Q: Which surface of the target does the binder cover?

A: The target is a DUF1476 domain-containing protein from Rhodospirillaceae. The binder, a 90-residue helical miniprotein, lies across a mostly helical face where a hydrophobic patch of phenylalanine, valine and leucine is surrounded by charged and polar side chains. All structures and binding changes here are computed predictions, unconfirmed by measurement.

Q: The target sequence is: MSNVFDDRKKAFEAKYQHDEEQRFRLVSHRNHLFGLWAAEALGLTGADAETYARGVVEVELTARGEDAVIGRVLGDLAARGIDIGEGRLRIKLEKCQGQAEARERAHPREPF

The starting binder is: MSPEEIREELLRDLDELEEILRESKFSPAERRSGARAIREMRRILENNAGLDDEDFLDFFGYALVLAKVFSRNSPRGMERLLRMVERLIR

What does Leu88→Phe, in binder helix 4, do in the first round?

A: It is predicted to be deleterious, so the starting design remains the incumbent, the best so far and the base for the next substitution. Leu88 only grazes target Arg54, and phenylalanine finds no steady partner. Binder Glu54 gains a salt bridge to target Arg109, so the contacts do not explain the decline.

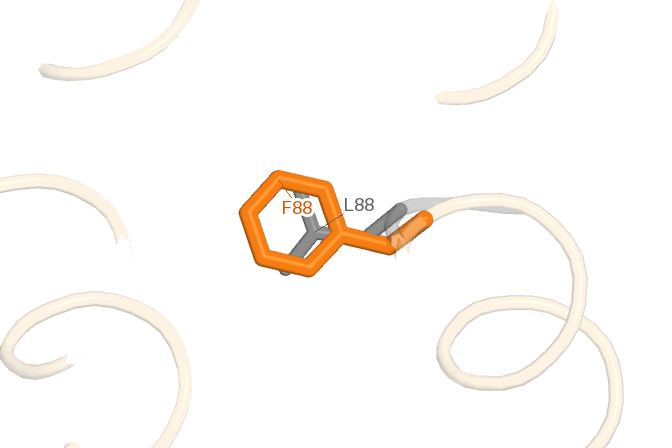
Leu88→Phe, with the old side chain gray and the new one orange; target residues, blue in close-ups, are too distant to appear. Throughout, dashed lines are the polar contacts of just the one model drawn; a bond that most other predictions lack is treated as absent in the text.

Q: And Leu64→His, in helix 3?

A: This is computed to be favorable and gives a new incumbent. Histidine lies against target Phe24, Glu60 and Leu61, just as leucine does. Elsewhere, binder Ser33 gains a backbone hydrogen bond to target Gln17, and binder Arg43 and Phe56 reach target Phe112 and Val57 respectively, while binder Leu57 leaves target His32. A polar ring may suit this partly charged site, or the gain may be indirect.

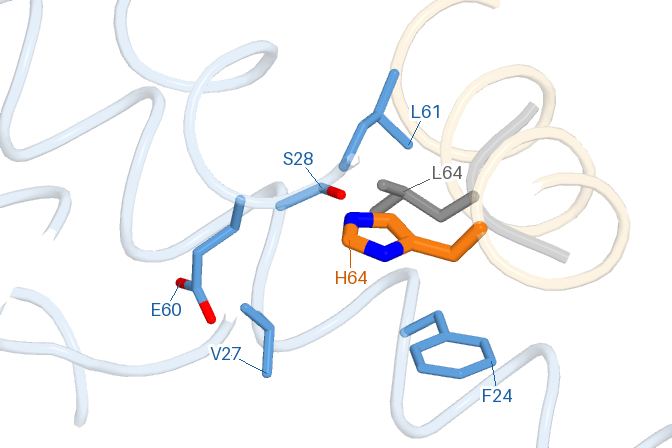
Leu64→His beside target Phe24, Glu60 and Leu61.

Q: How does Arg43→Trp fare in helix 2?

A: It is computed to be unfavorable and is dropped. Arg43 rests against target Phe112, whereas tryptophan makes no lasting target contact. An aromatic neighbor does not guarantee that a new ring can reach it at a useful angle.

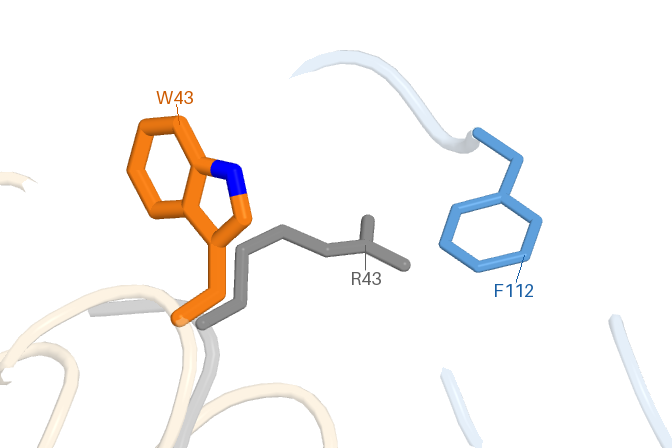
Arg43→Trp with target Phe112.

Q: What about Leu57→Arg, in helix 3?

A: That is predicted to be severely damaging, and the incumbent stands. Leu57 nestles against target Arg25, Ser28 and His29; with arginine, the binder cannot be placed reliably. A positive charge next to target Arg25 is plausibly a poor replacement for hydrophobic packing.

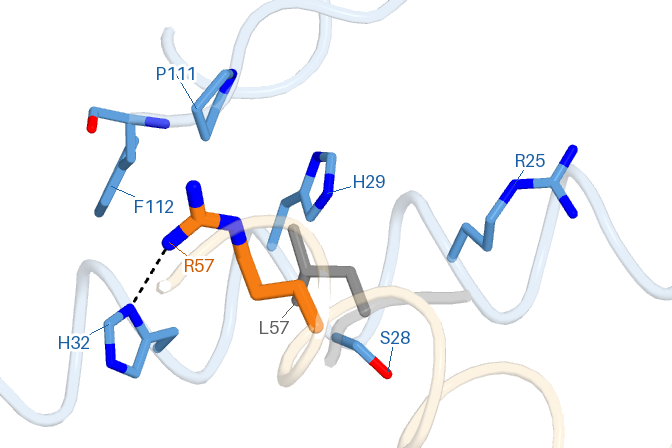
Leu57→Arg among target Arg25, Ser28, His29 and His32.

Q: What happens with Val65→Ser, further along that helix?

A: The substitution is predicted to be beneficial and is carried forward. Valine touches target Phe24, while serine sits against target Gln17 and Glu21 and hydrogen-bonds to the latter. A small hydroxyl seems to suit this polar rim. Binder Arg32 also gains packing with target Lys10, although binder Arg43 loses target Phe112, and binder His64 loses target Glu60 and Leu61.

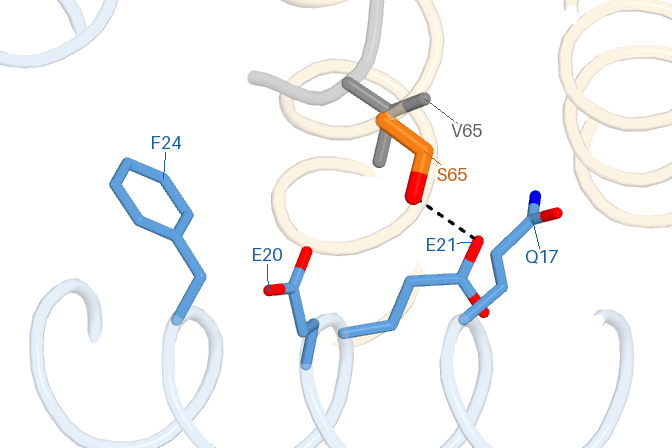
Val65→Ser near target Gln17, Glu20, Glu21 and Phe24.

Q: And Phe60→Gln/Gly61→Leu/His64→Asp, all in helix 3?

A: Together they are computed to be unfavorable, and none is kept. Phe60 spans target Val57, Glu58 and Leu61, but glutamine retains only Val57. The new leucine fits against target Glu21 and Phe24, which glycine hardly reaches, and aspartate keeps target Phe24 while pairing with target Arg64. Binder Arg32 and Ser33 lose contacts with target Lys10, Glu13 and Gln17. Reduced hydrophobic cover may matter, but no single substitution can be blamed.

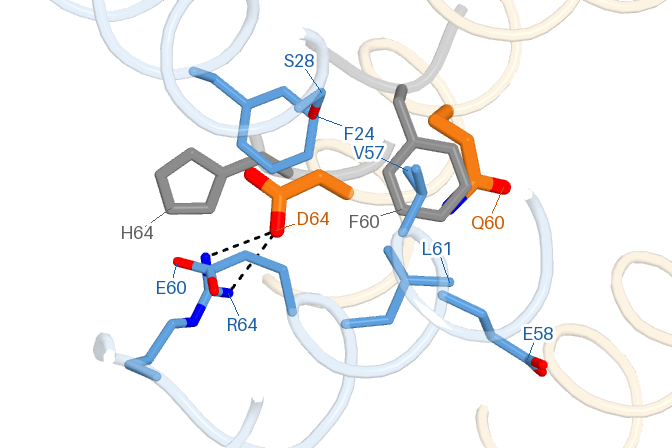
Phe60→Gln/His64→Asp with target Phe24, Val57, Glu58, Leu61 and Arg64.

Q: What comes of Arg32→Val/Gly61→Ser/Met78→Trp, across helices 2, 3 and 4?

A: The set is predicted to be neutral, leaving the incumbent in place. Valine gives up a salt bridge to target Glu13, but also removes a positive charge beside target Lys10. Serine meets target Arg25, and tryptophan, like methionine, only brushes target Leu61 and Thr62. Gains and losses may cancel.

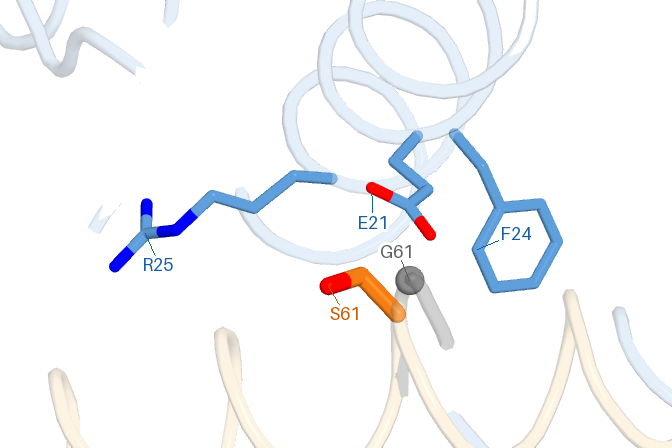
Gly61→Ser beside target Glu21, Phe24 and Arg25.

Q: How about Lys68→Phe, in helix 3?

A: It is predicted to be tolerated, with no gain, and is not adopted. Lysine's salt bridge to target Glu20 disappears with no steady contact in its place, and binder Asp53 loses its bridge to target Arg54. These ion pairs appear dispensable here.

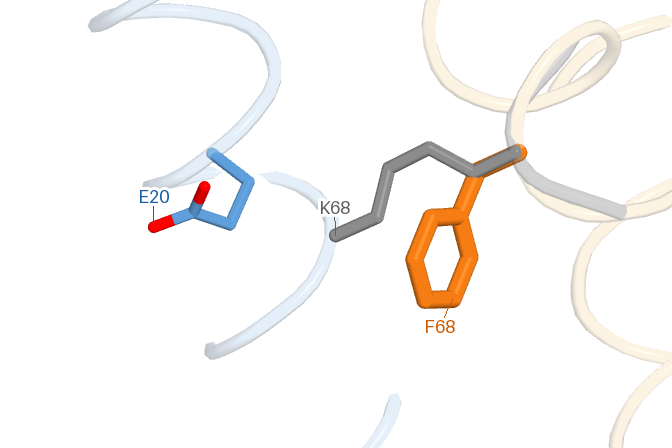
Lys68→Phe with target Glu20.

Q: What does Leu51→Phe/Leu57→Val/Ala63→Gly do?

A: This round is predicted to be strongly deleterious and is discarded. In the incumbent, loop residue Leu51 and helix 3 residue Ala63 only skim target Arg54 and Leu61 respectively, while binder Leu57 lies against target Arg25, Ser28 and His29. The variant has no dependable bound arrangement. Valine's shorter reach or glycine's tendency to loosen helices could contribute, but their effects cannot be separated.

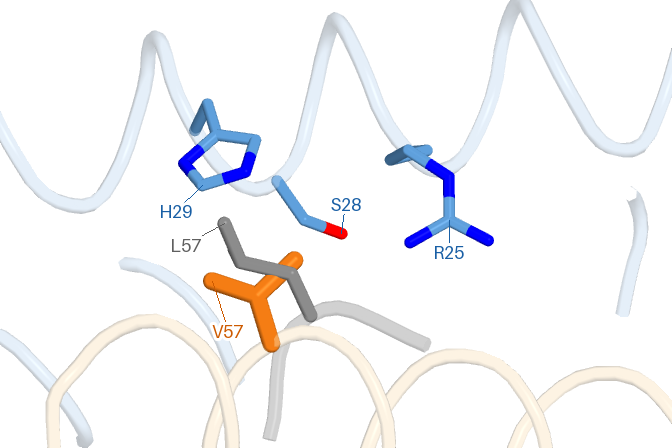
Leu57→Val facing target Arg25, Ser28 and His29.

Q: And Leu57→Ala alone?

A: It is computed to be highly unfavorable, so leucine stays. Alanine keeps target His29 but no longer reaches target Arg25 or Ser28. Since no charge is introduced, this suggests that the site needs side-chain bulk.

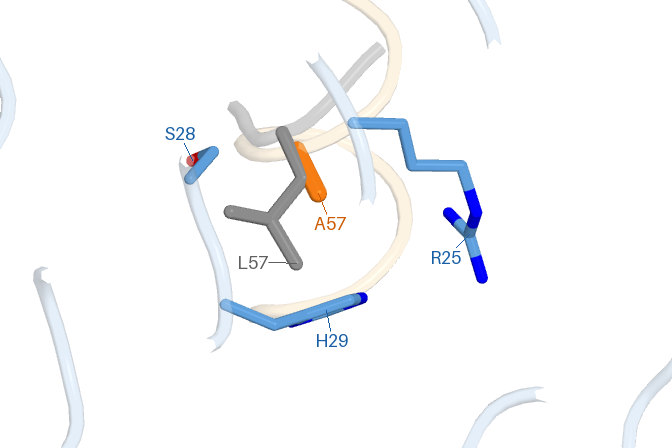
Leu57→Ala with target Arg25, Ser28 and His29.

Q: What about Glu54→Pro, early in helix 3?

A: Proline is predicted to be very damaging and is rejected. Glutamate forms salt bridges with target Arg25, Arg103 and Arg109, whereas proline makes only glancing contact with Arg25 and Arg109. Losing a negative charge at this arginine cluster is the likely cost, though proline may also constrain the backbone.

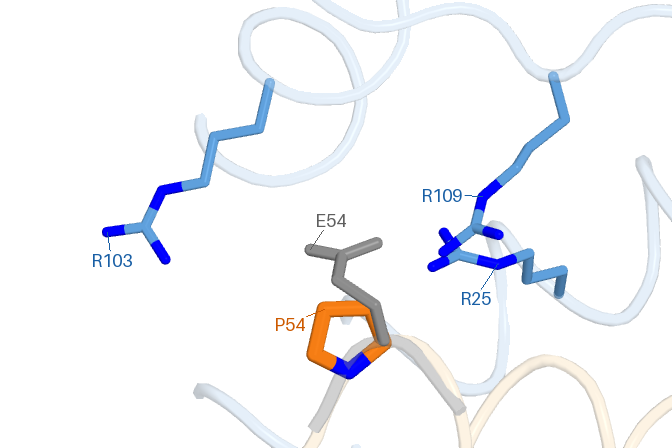
Glu54→Pro near target Arg25, Arg103 and Arg109.

Q: How does Glu86→Arg fare in helix 4?

A: The charge reversal is predicted to be advantageous and joins the incumbent. Both side chains lie against target Glu58, but arginine turns a like-charge pairing into a salt bridge, which probably helps. Binder Ala63 also meets target Leu61, and binder Leu88 gains a backbone hydrogen bond to target Arg54, although binder Glu54 now sits near the similarly charged target Glu104.

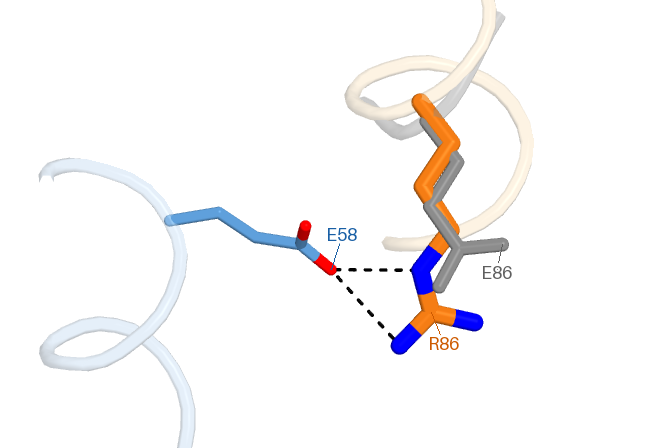
Glu86→Arg beside target Glu58.

Q: What follows from Ile44→Leu/Leu57→Phe/His64→Leu?

A: The combination is computed to be favorable, and all three are carried forward. Position 44, in helix 2, has no stable target contact either way. Phe57 keeps target Arg25, Ser28 and His29 and extends to His32. The restored Leu64 adds target Glu60 and Leu61 to Phe24. Broader packing is a reasonable explanation, but credit cannot be divided, especially as histidine is preferred at position 64 in the earlier background.

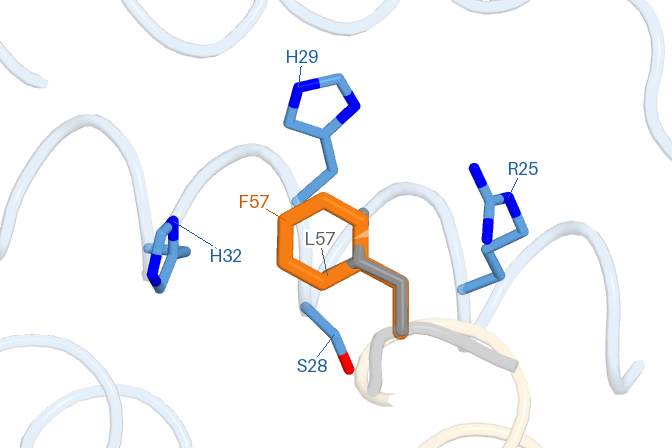
Leu57→Phe among target Arg25, Ser28, His29 and His32.

Q: And Ser33→Ala/Leu88→Phe, in helices 2 and 4?

A: The pair is predicted to be deleterious, so the incumbent holds. Ser33 hydrogen-bonds to target Gln17, including through the backbone, and alanine scarcely touches it. Position 88 goes from no steady contact to grazing target Arg54. The lost hydrogen bonds may matter, but Leu88→Phe is unfavorable alone in the first round and could account for the result.

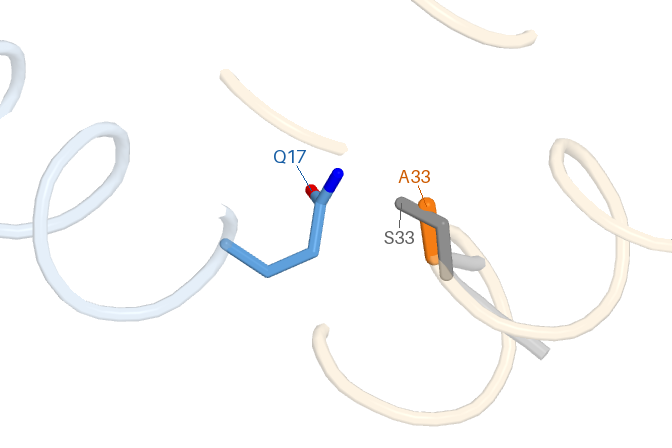
Ser33→Ala with target Gln17.

Q: What does Met41→Arg do in helix 2?

A: It is computed to be strongly unfavorable and is not kept. Neither side chain engages the target steadily. Other contacts shift: binder Glu54 loses a backbone hydrogen bond to target Arg25, and binder Phe60 trades target Ser28 for Phe24. The new charge may disturb the binder's own fold, though the contacts do not establish that.

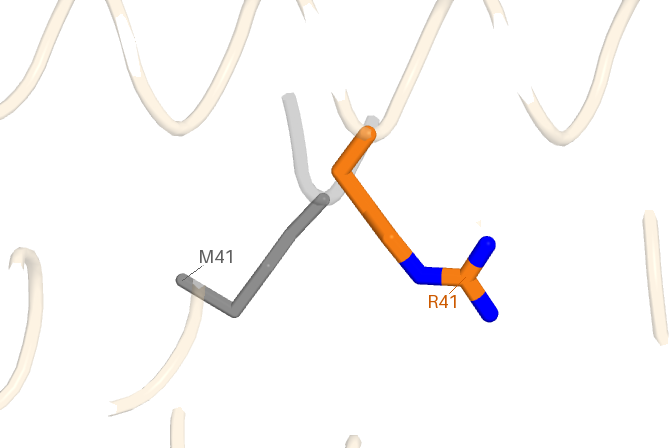
Met41→Arg, with no target residue near enough to draw.

Q: How about Phe60→Met/Leu82→Val, in helices 3 and 4?

A: This pair is predicted to be beneficial and becomes the incumbent. Methionine keeps target Val57 and Leu61 while releasing Ser28 and Glu58; valine keeps target Leu61 and releases Thr62. Both retain their nonpolar partners and may fit them more comfortably, but lost contacts alone do not explain the gain.

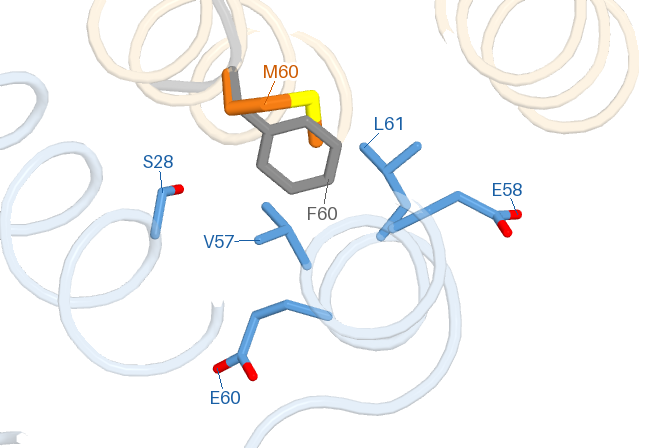
Phe60→Met near target Ser28, Val57, Glu58 and Leu61.

Q: What happens with Leu64→Asp by itself?

A: It is predicted to be neutral, and leucine remains. Leucine contacts target Phe24, Glu60, Leu61 and Arg64, with a backbone hydrogen bond to the last. Aspartate keeps Phe24 and forms a salt bridge with Arg64, which may offset the lost packing.

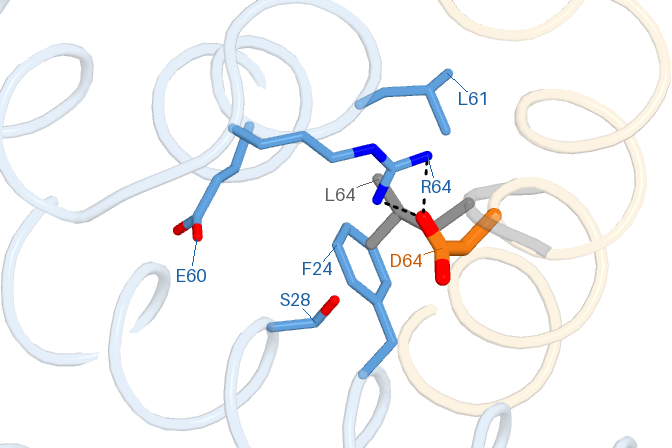
Leu64→Asp beside target Phe24, Glu60, Leu61 and Arg64.

Q: And Val82→Asp?

A: Aspartate is predicted to be tolerated, without displacing the incumbent. Contact moves from target Leu61 to Thr62, the new charge lies near target Glu58, and binder Arg86 loses its salt bridge to that glutamate. The contacts do not explain why this costs so little, and they caution against treating that bridge as essential.

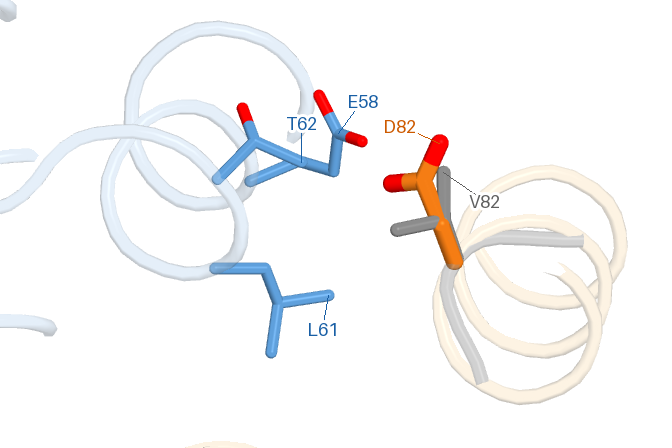
Val82→Asp with target Glu58, Leu61 and Thr62.

Q: What comes of Gly50→Met/Phe57→Tyr/Met84→Phe?

A: The round is predicted to be neutral, so the incumbent is unchanged. Tyrosine preserves the ring's packing with target Arg25, Ser28, His29 and His32 and adds a hydrogen bond to His32, without evident benefit in this combination. Binder positions 50, in a loop, and 84, in helix 4, have no consistent target contact before or after.

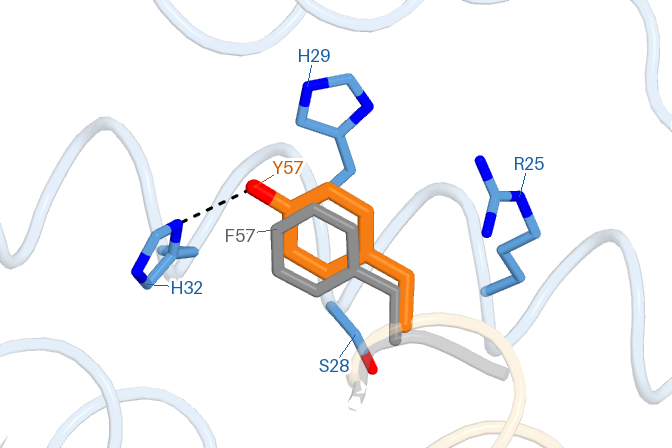
Phe57→Tyr among target Arg25, Ser28, His29 and His32.

Q: Which design is best overall?

A: The one carrying Ile44→Leu/Leu57→Phe/Phe60→Met/Val65→Ser/Leu82→Val/Glu86→Arg, with position 64 back at leucine. It is computed to be far more favorable than the start, and its interface is modelled with confidence.

Its sequence is: MSPEEIREELLRDLDELEEILRESKFSPAERRSGARAIREMRRLLENNAGLDDEDFFDFMGYALSLAKVFSRNSPRGMERLVRMVRRLIR

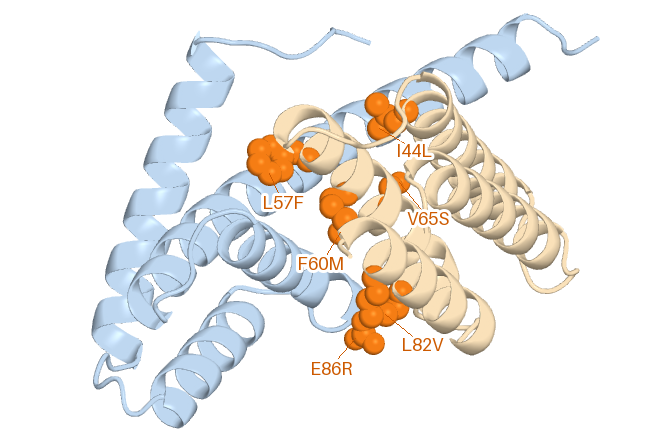
The whole final complex, with the target pale blue, the binder pale orange and side chains that differ from the start as orange spheres.

Q: What does this target want from a binder?

A: The predictions favor an interface centered on binder helix 3. Position 57 needs a bulky, uncharged side chain, leucine or an aromatic ring, against target Arg25, Ser28 and His29. Binder Glu54, accompanied by Asp55 and Asp58, supplies negative charge to the target's arginine cluster. Binder Phe56, Met60, Leu64, Val82 and Val85 cover the patch formed by target Phe24, Val57 and Leu61, although positions 64 and 82 also accept polar residues.

Around that patch, the predictions favor serine at binder position 65, facing target Gln17 and Glu21, and arginine over glutamate at 86, facing target Glu58. They disfavor alanine or arginine at binder position 57, proline at 54 and tryptophan at 43. They also disfavor arginine at 41 and phenylalanine at 88, so a position with little target contact is not necessarily free to change.